The target is a methyltransferase domain-containing protein from Archaea.

Target sequence: MISKMHIEASDKILDMGAGTGRNVLLMLEYLEKGEVIGLEVGAEMKTQFGENASQYDNLTFRVLRIEQELPFEGAIDKVFISFTLHGFKQKDRINIIENAHRALKTGGKFFILDYNEFDLSKKPAFVGLYLV

Starting antibody Fv, numbered sequentially along each chain: VH: DVQLQESGPSLVKPSQTLSLTCSVTGDSIRYSAWSWIRKFPGNRLEYMGYVDDIDNTYYNPSLKSRISITRDTSKNQYYLDLNSVTTEDTATYYCANRAGFYWGQGTLVTVSA VL: DIVLTQSPATLSVTPGNSVSLSCRASQSVKNVLHWYQQKSHESPRLLIKYATTSLSGIPSRFSGSGSGTDFTLSINSVETEDFGMYFCQQKYSSPKTFGGGTKLEIK

Modelled complex:
Amino acid sequence: MISKMHIEASDKILDMGAGTGRNVLLMLEYLEKGEVIGLEVGAEMKTQFGENASQYDNLTFRVLRIEQELPFEGAIDKVFISFTLHGFKQKDRINIIENAHRALKTGGKFFILDYNEFDLSKKPAFVGLYLV
Amino acid sequence: DVQLQESGPSLVKPSQTLSLTCSVTGDSIRYSAWSWIRKFPGNRLEYMGYVDDIDNTYYNPSLKSRISITRDTSKNQYYLDLNSVTTEDTATYYCANRAGFYWGQGTLVTVSA
Amino acid sequence: DIVLTQSPATLSVTPGNSVSLSCRASQSVKNVLHWYQQKSHESPRLLIKYATTSLSGIPSRFSGSGSGTDFTLSINSVETEDFGMYFCQQKYSSPKTFGGGTKLEIK
């Protein structure tokens, strides 16, 4: 799945709902001068990444609610969200998508990976790819 | 491409504050972490600290409370202030992104009476 | 603090020969060790990250190996542009520390 993002070595990536950090670690393998910002809602995920996460100078974790206003504006090359949107109500999903759009640079890309019952637009089961 | 350039005085007297600026072009400093590193005579490198995207800082304990790293995102600059300098603070000072991929050219600061 | 000990302090080599530079950590840094080259009058240049991963644009004659406490930077068939200082850096534990450097010079 991460290989389908076509990550460039210089990309600045925002992972909305980084979870256990598995996808973040895979993204880091594609990066050289690029960076990942992982957003979490709970402190327990930070603890699971504790010492290991601190070793990555191009990885930043922040505890932020992705459905609330985020401080990212026009600076992100790729936004990724996986298996997270289905757990939100429609109003909150709209807020999350608007946050991703606001965070993206012109020409940036938003990637969604979720279940085929993803409700936002009755989209079929596949990795969603949105261009900004 | 991202470029970093240090600026500031080349000579500072003991007990004064050493103040340097890093000007960054080619990307915004707002969403990344930015470091200062110095190289002493004799080629010893010391990691001084960084400021991150929410203005949290890390400082090397060897500098105790003498160091301050700040940023101004509207100018796309970040700064080093080192208080109460002595001749032992004579070094070439580098700004760099936290990952160490982008470096400035370095600026020699001599602390001398 | 984690102390990184680089050896030898100076390494004299004839171009075309191969060399190995050592970096030893006072305690395990796992693989979180990086190698920099610094030529005269230049800023440091990152060569190898995480012990073994070469950056793009770094000549293939440079390679890194090791983990834990013992690390090696290898340069196969040294070229004249390779002369300068080489530093290892650990980012596993705070404070982040550098080794004392190895000077690579022409024999």

All structures and changes in binding described here are computed predictions, not laboratory measurements.

The first variant combines H:Ser28Thr, L:Thr53Lys and L:Lys96Arg (H: and L: mark the binder's heavy and light chains; target residues have no prefix). Beforehand, H:Ser28 grazes Lys12, L:Thr53 has no steady partner, and L:Lys96 forms a salt bridge with Asp57. Predicted affinity improves over the start, and all three substitutions are carried forward. L:Lys53 pairs with Glu29, L:Arg96 keeps the bridge to Asp57, and H:Thr28 grazes Lys12 and Ala75. H:Arg98 also bridges to Asp57, while H:Ser32 loses its hydrogen bond to Lys12. Better pairing with acidic residues probably helps, though no substitution can be credited alone.

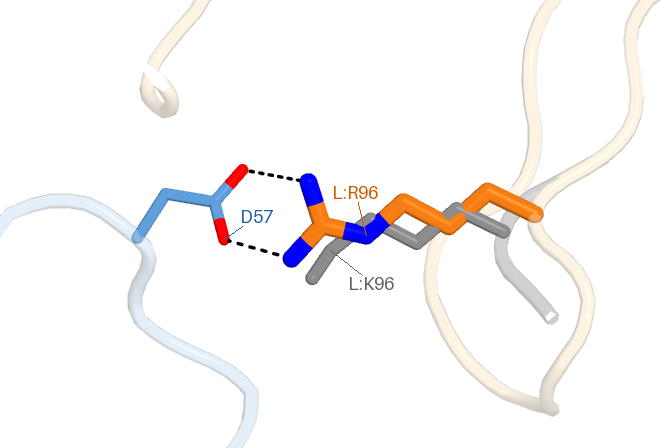
L:Lys96Arg beside Asp57, with the old side chain gray, the new one orange and the target blue. Throughout, dashed lines are the polar contacts of just the one model drawn; the text goes by what most predictions agree on, which may be fewer bonds.

Next come H:Tyr31Trp and H:Tyr102Phe. In CDR-H1, H:Tyr31 hydrogen-bonds to the backbone of Pro71 and Glu73 and rests against Phe72 and Ala75; in CDR-H3, H:Tyr102 lies against Lys33. The predicted call is worse binding than the best design so far. H:Phe102 still meets Lys33, but H:Trp31 contacts Pro71 and Phe72 without the hydrogen bonds, suggesting that the larger ring fits less well.

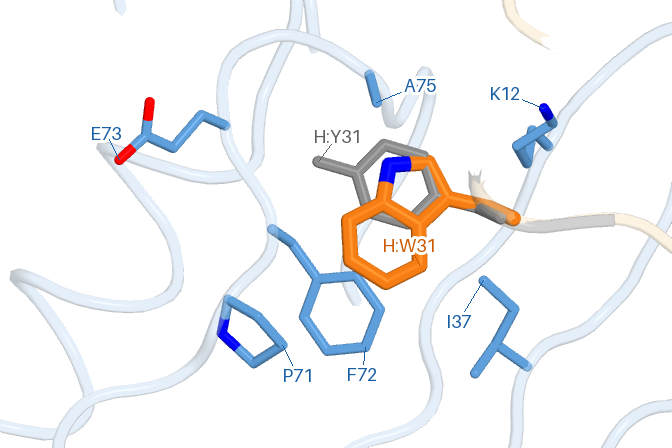
H:Tyr31Trp near Pro71, Phe72, Glu73 and Ala75.

H:Tyr31Gln replaces the same tyrosine, while L:Lys53Met replaces the partner of Glu29. If both are made, the binder is expected to bind far worse. It can no longer be placed reliably on the target, so any blame on the missing ring or charge is conjecture.

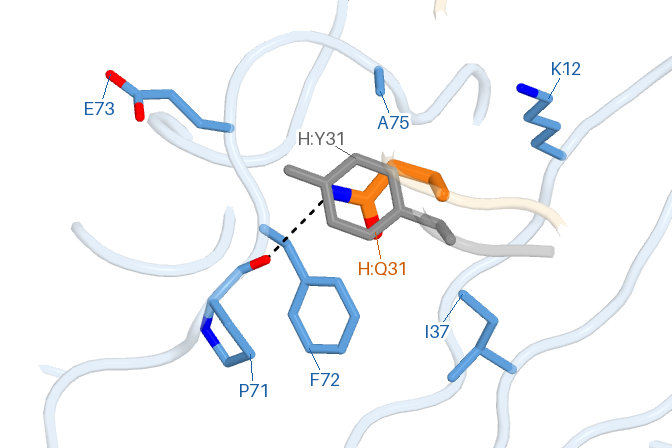
H:Tyr31Gln with Pro71, Phe72, Glu73 and Ala75.

H:Ile54Glu alters a CDR-H2 residue that leans against Arg62. The modelled interface is plausibly less stable. H:Glu54 forms a salt bridge with Arg62, but H:Asp52 loses its own. With H:Asp53 also present, a third carboxylate probably just competes for the arginine, at the cost of a nonpolar contact.

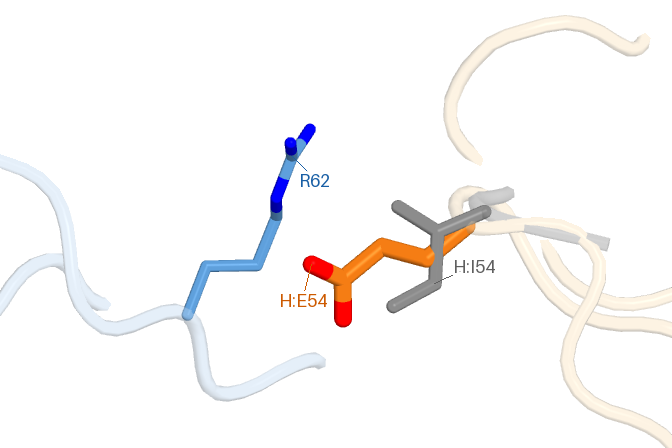
H:Ile54Glu beside Arg62.

H:Asp27Glu, H:Tyr31Phe and L:Leu55Met change, respectively, a salt bridge partner of Lys12, the tyrosine against Phe72, and a leucine against Glu32. Predicted affinity diminishes versus the best design so far. H:Glu27 keeps its bridge but approaches the like-charged Glu35, H:Phe31 packs without hydrogen bonds, and L:Met55 still meets Glu32. The bridges from H:Arg98 to Asp57 and L:Lys53 to Glu29 disappear, so repulsion and lost polar contacts may both contribute.

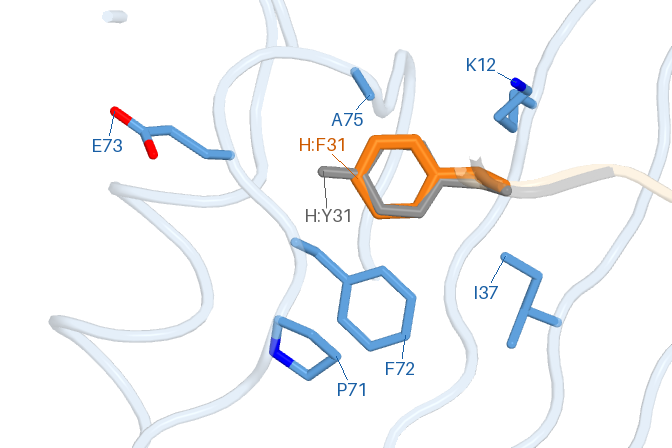
H:Tyr31Phe near Pro71, Phe72, Glu73 and Ala75.

In CDR-L2, L:Leu55Glu and L:Ser56Leu both concern Glu32, which the leucine touches and the serine hydrogen-bonds through backbone and side chain. The computed verdict is weaker binding. L:Leu56 touches Glu32 without those bonds, and L:Glu55 sets a negative charge beside it. These costs apparently outweigh a new salt bridge from the framework residue L:Lys49 to Glu32.

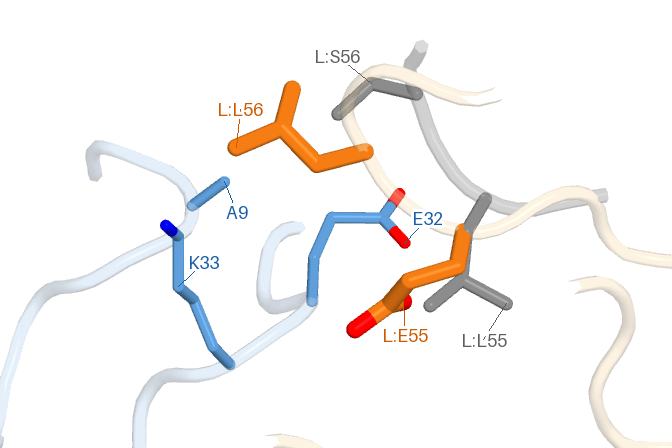
L:Ser56Leu and L:Leu55Glu near Glu32 and Lys33.

H:Asp53Asn neutralizes a salt bridge partner of Arg62, and H:Phe101Tyr adds a hydroxyl to a ring lying against Glu32 and Lys33. If these are made, the binder is predicted to bind worse. H:Tyr101 and H:Arg98 gain hydrogen bonds to the backbone of Glu32 and Leu59, respectively. However, H:Asn53 now rests against Thr60 and H:Asp52 also loses its bridge, making the lost pairing with Arg62 the likelier cause.

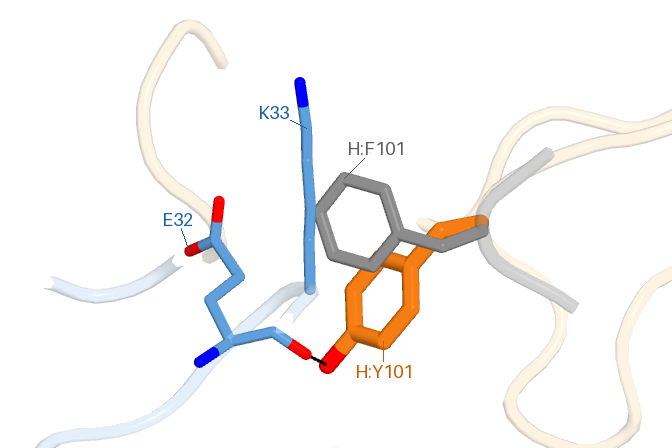
H:Phe101Tyr beside Glu32 and Lys33.

H:Tyr31Ala removes the ring and hydroxyl that engage Pro71, Phe72, Glu73 and Ala75. Predicted affinity is roughly retained, and the best design so far keeps its tyrosine. H:Ala31 touches Lys12, H:Asp27 bridges to Lys105, H:Thr28 settles against Ala75, and H:Ser32 regains its bond to Lys12. Meanwhile H:Arg98 loses its packing against Asp57, L:Lys49 its bond to Leu31, and L:Lys53 its bridge. The small side chain may permit a compensating shift of the binder.

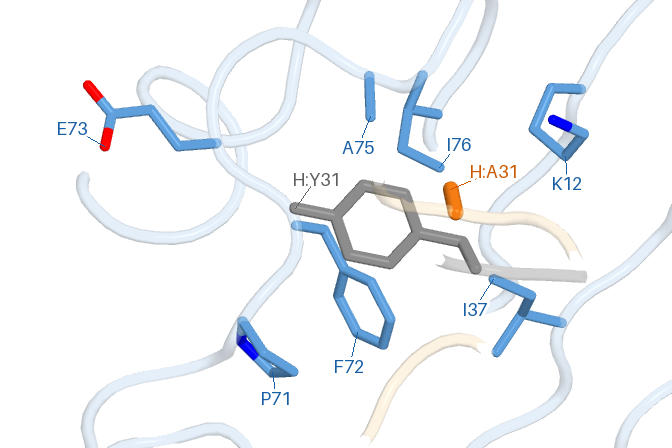
H:Tyr31Ala near Lys12, Phe72 and Ala75.

L:Ser94Tyr enlarges a CDR-L3 residue with no lasting target contact. The modelled interface is plausibly more stable, and the substitution is kept. L:Tyr94 only brushes Ser54 and Asp57, but L:Tyr92 now lies against Gln55 and L:Arg96 hydrogen-bonds to the Ser54 backbone. The benefit may therefore be indirect, with the ring positioning its neighbours.

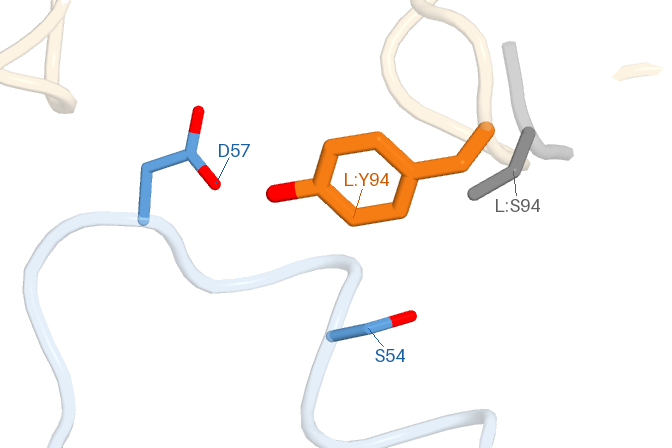
L:Ser94Tyr near Ser54 and Asp57.

H:Tyr31Thr puts a short, branched side chain in place of the tyrosine that reaches the backbone of Pro71 and Glu73. The predicted call is worse binding. H:Thr31 hydrogen-bonds to Lys12 instead, H:Ala99 loses contact with Asp57, and L:Lys49 switches its backbone partner from Leu31 to Glu32. Since alanine is tolerated, ring loss alone is an insufficient explanation; threonine may not allow the same compensation.

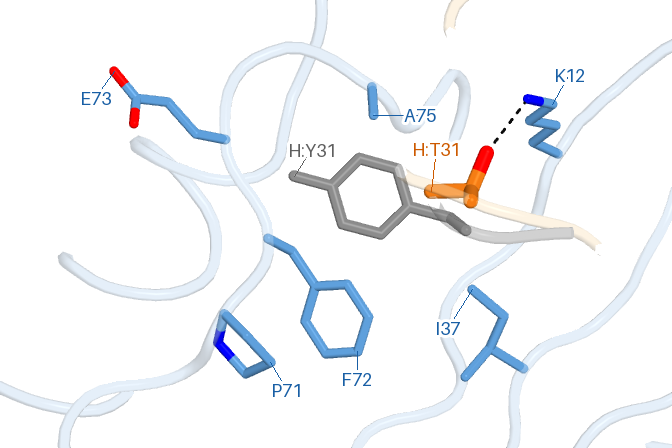
H:Tyr31Thr near Lys12, Pro71 and Glu73.

H:Gly100Gln in CDR-H3 and L:Val29Ile in CDR-L1 change residues that make no steady contact with the target. If both are made, the binder is expected to bind better, and both are carried forward. Neither new residue gains a steady partner, although H:Arg98 adds a hydrogen bond to the Leu59 backbone. The loops may be better supported, but the contacts explain little.

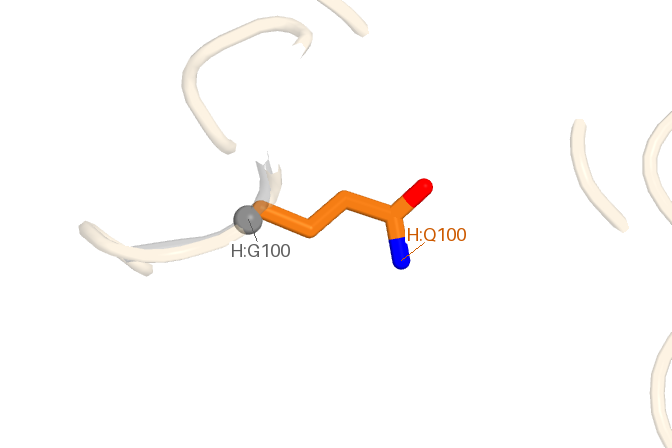
H:Gly100Gln, with no target residue close enough to draw.

H:Arg98Gln is paired with L:Leu55Lys. The arginine lies against Asp57 and hydrogen-bonds to Thr60 and the backbone of Asp57 and Leu59, while the leucine touches Glu32. The modelled interface is plausibly far less stable, and no dependable binding arrangement emerges. Losing the arginine's network is a reasonable explanation, but its effect cannot be separated from that of the lysine.

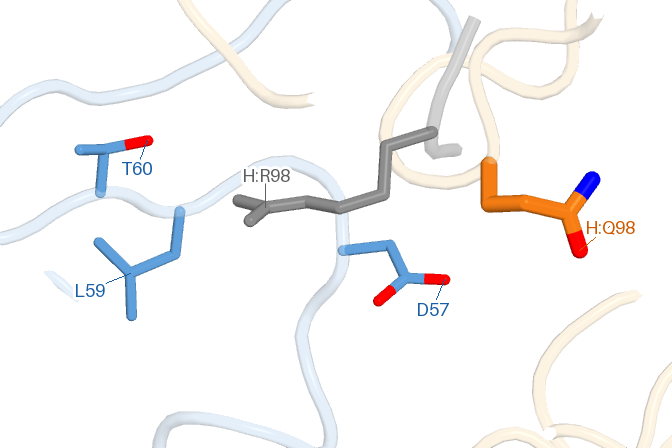
H:Arg98Gln, laid onto the earlier design's pose, with Asp57, Leu59 and Thr60.

H:Ala99Asn changes a residue touching Asp57, and L:Tyr92Met one that meets Gln55 through packing and a backbone hydrogen bond. Predicted affinity stays about level with the best design so far, and neither is adopted. H:Asn99 bonds to the Glu32 backbone and touches Asn58, while L:Met92 keeps only the packing. Gains and losses may cancel.

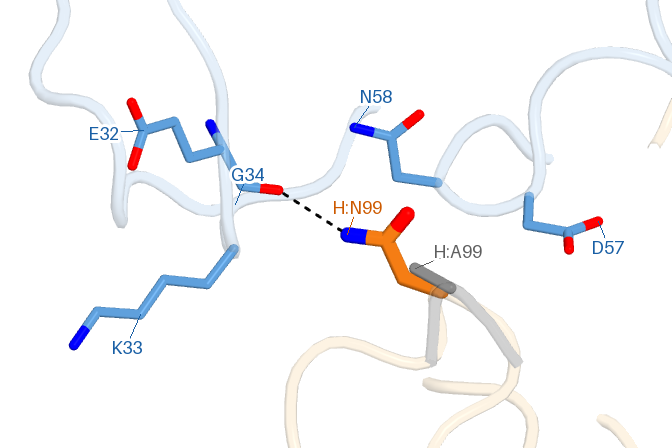
H:Ala99Asn near Glu32, Asp57 and Asn58.

Another variant combines L:Val32Leu, L:Tyr50Arg and L:Ser56Asn. The valine touches Gln55, the tyrosine bonds to the Gln55 backbone and rests against Tyr56, and the serine bonds to Glu32. The computed verdict is little difference, and the set is not kept. L:Leu32 still meets Gln55 and L:Asn56 retains the backbone bond to Glu32, but L:Arg50 only skims Tyr56 and L:Tyr92 loses its packing against Gln55. The contacts do not explain why these losses cost so little.

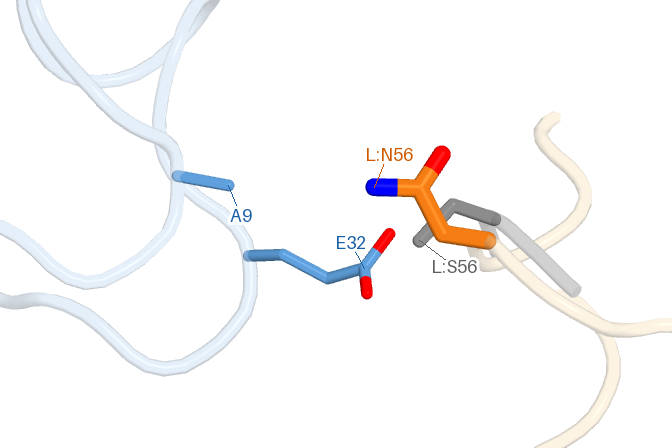
L:Ser56Asn near Ala9 and Glu32.

H:Tyr31Phe and L:Ser56Phe each remove a hydroxyl, the first bonded to the backbone of Pro71 and Glu73, the second to Glu32. If both are made, the binder is predicted to bind worse. H:Phe31 lies against Pro71, Phe72 and Ala75, and L:Phe56 keeps only its backbone bond. The lost hydrogen bonds probably matter, even though H:Ser32 regains one to Lys12.

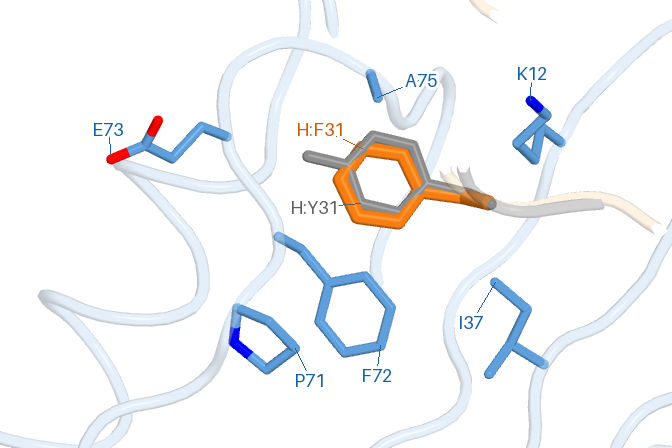
H:Tyr31Phe beside Pro71, Phe72, Glu73 and Ala75.

H:Asp52Tyr and H:Asp53Phe replace both salt bridge partners of Arg62, while L:Tyr92Leu alters a contact with Gln55. The modelled interface is plausibly less stable. H:Tyr52 lies against Thr60 and Arg62, H:Phe53 reaches Phe72, and L:Leu92 merely brushes Ser54 and Gln55. Aromatic packing seems not to repay the lost charge pairing and looser light-chain contact.

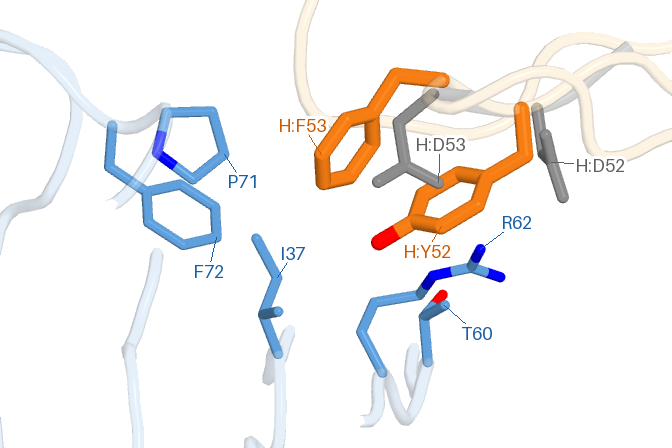
H:Asp53Phe and H:Asp52Tyr near Thr60, Arg62 and Phe72.

H:Ser32Met replaces a hydrogen bond partner of Glu35, and H:Asp53Asn again neutralizes a partner of Arg62. Predicted affinity falls far below that of the best design so far. H:Met32 presses against Lys12, Glu35 and Ile37 without the hydrogen bond, H:Asn53 only grazes Thr60 and Arg62, and H:Asp52 loses its bridge. Releasing Arg62 probably hurts again, perhaps compounded by the bulk of methionine at a polar site.

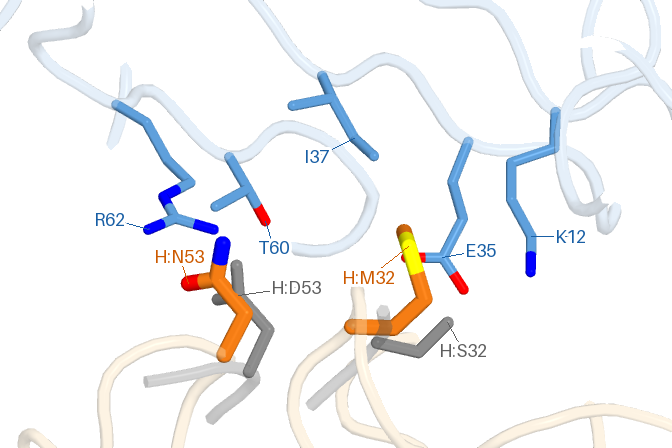
H:Ser32Met and H:Asp53Asn near Lys12, Glu35, Ile37, Thr60 and Arg62.

The best design overall carries H:Ser28Thr, H:Gly100Gln, L:Val29Ile, L:Thr53Lys, L:Ser94Tyr and L:Lys96Arg. It is predicted to bind far better than the start, with a confidently modelled interface.

Final sequence: VH: DVQLQESGPSLVKPSQTLSLTCSVTGDTIRYSAWSWIRKFPGNRLEYMGYVDDIDNTYYNPSLKSRISITRDTSKNQYYLDLNSVTTEDTATYYCANRAQFYWGQGTLVTVSA VL: DIVLTQSPATLSVTPGNSVSLSCRASQSIKNVLHWYQQKSHESPRLLIKYATKSLSGIPSRFSGSGSGTDFTLSINSVETEDFGMYFCQQKYSYPRTFGGGTKLEIK

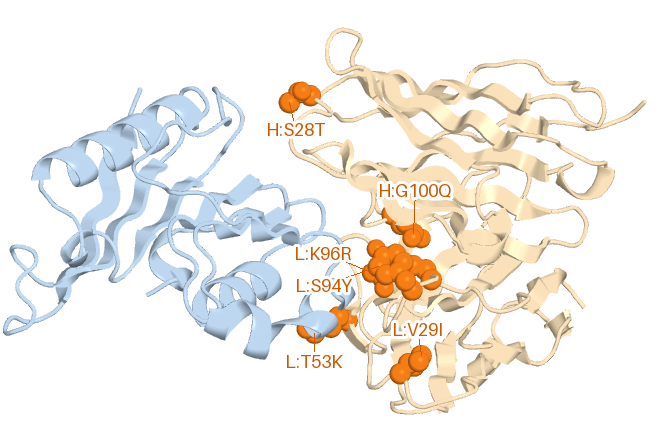
The final complex, with the target pale blue, the binder pale orange and side chains that differ from the start as orange spheres.

The predictions favor a binder that matches this target's charges locally: aspartates at H:52 and H:53 for Arg62 and at H:27 for Lys12, lysine at L:53 for Glu29, and basic residues at L:91 and L:96 for Asp57. They also favor arginine at H:98 to engage Asp57, Leu59 and Thr60, small polar residues at H:32 and L:56 for Glu35 and Glu32, and nonpolar ones at H:54 and L:55. Tyrosine suits H:31, where only alanine among the replacements holds level. At the margins, tyrosine at L:94 and the pair H:Gln100 and L:Ile29 appear to help indirectly.

The predictions disfavor neutralizing or crowding the aspartates around Arg62, placing acids beside Glu32 or Glu35, and trading hydrogen-bonding hydroxyls for hydrophobic bulk. Because most substitutions come in groups, these preferences are firmest at H:31, H:54 and L:94, where single changes isolate the effect.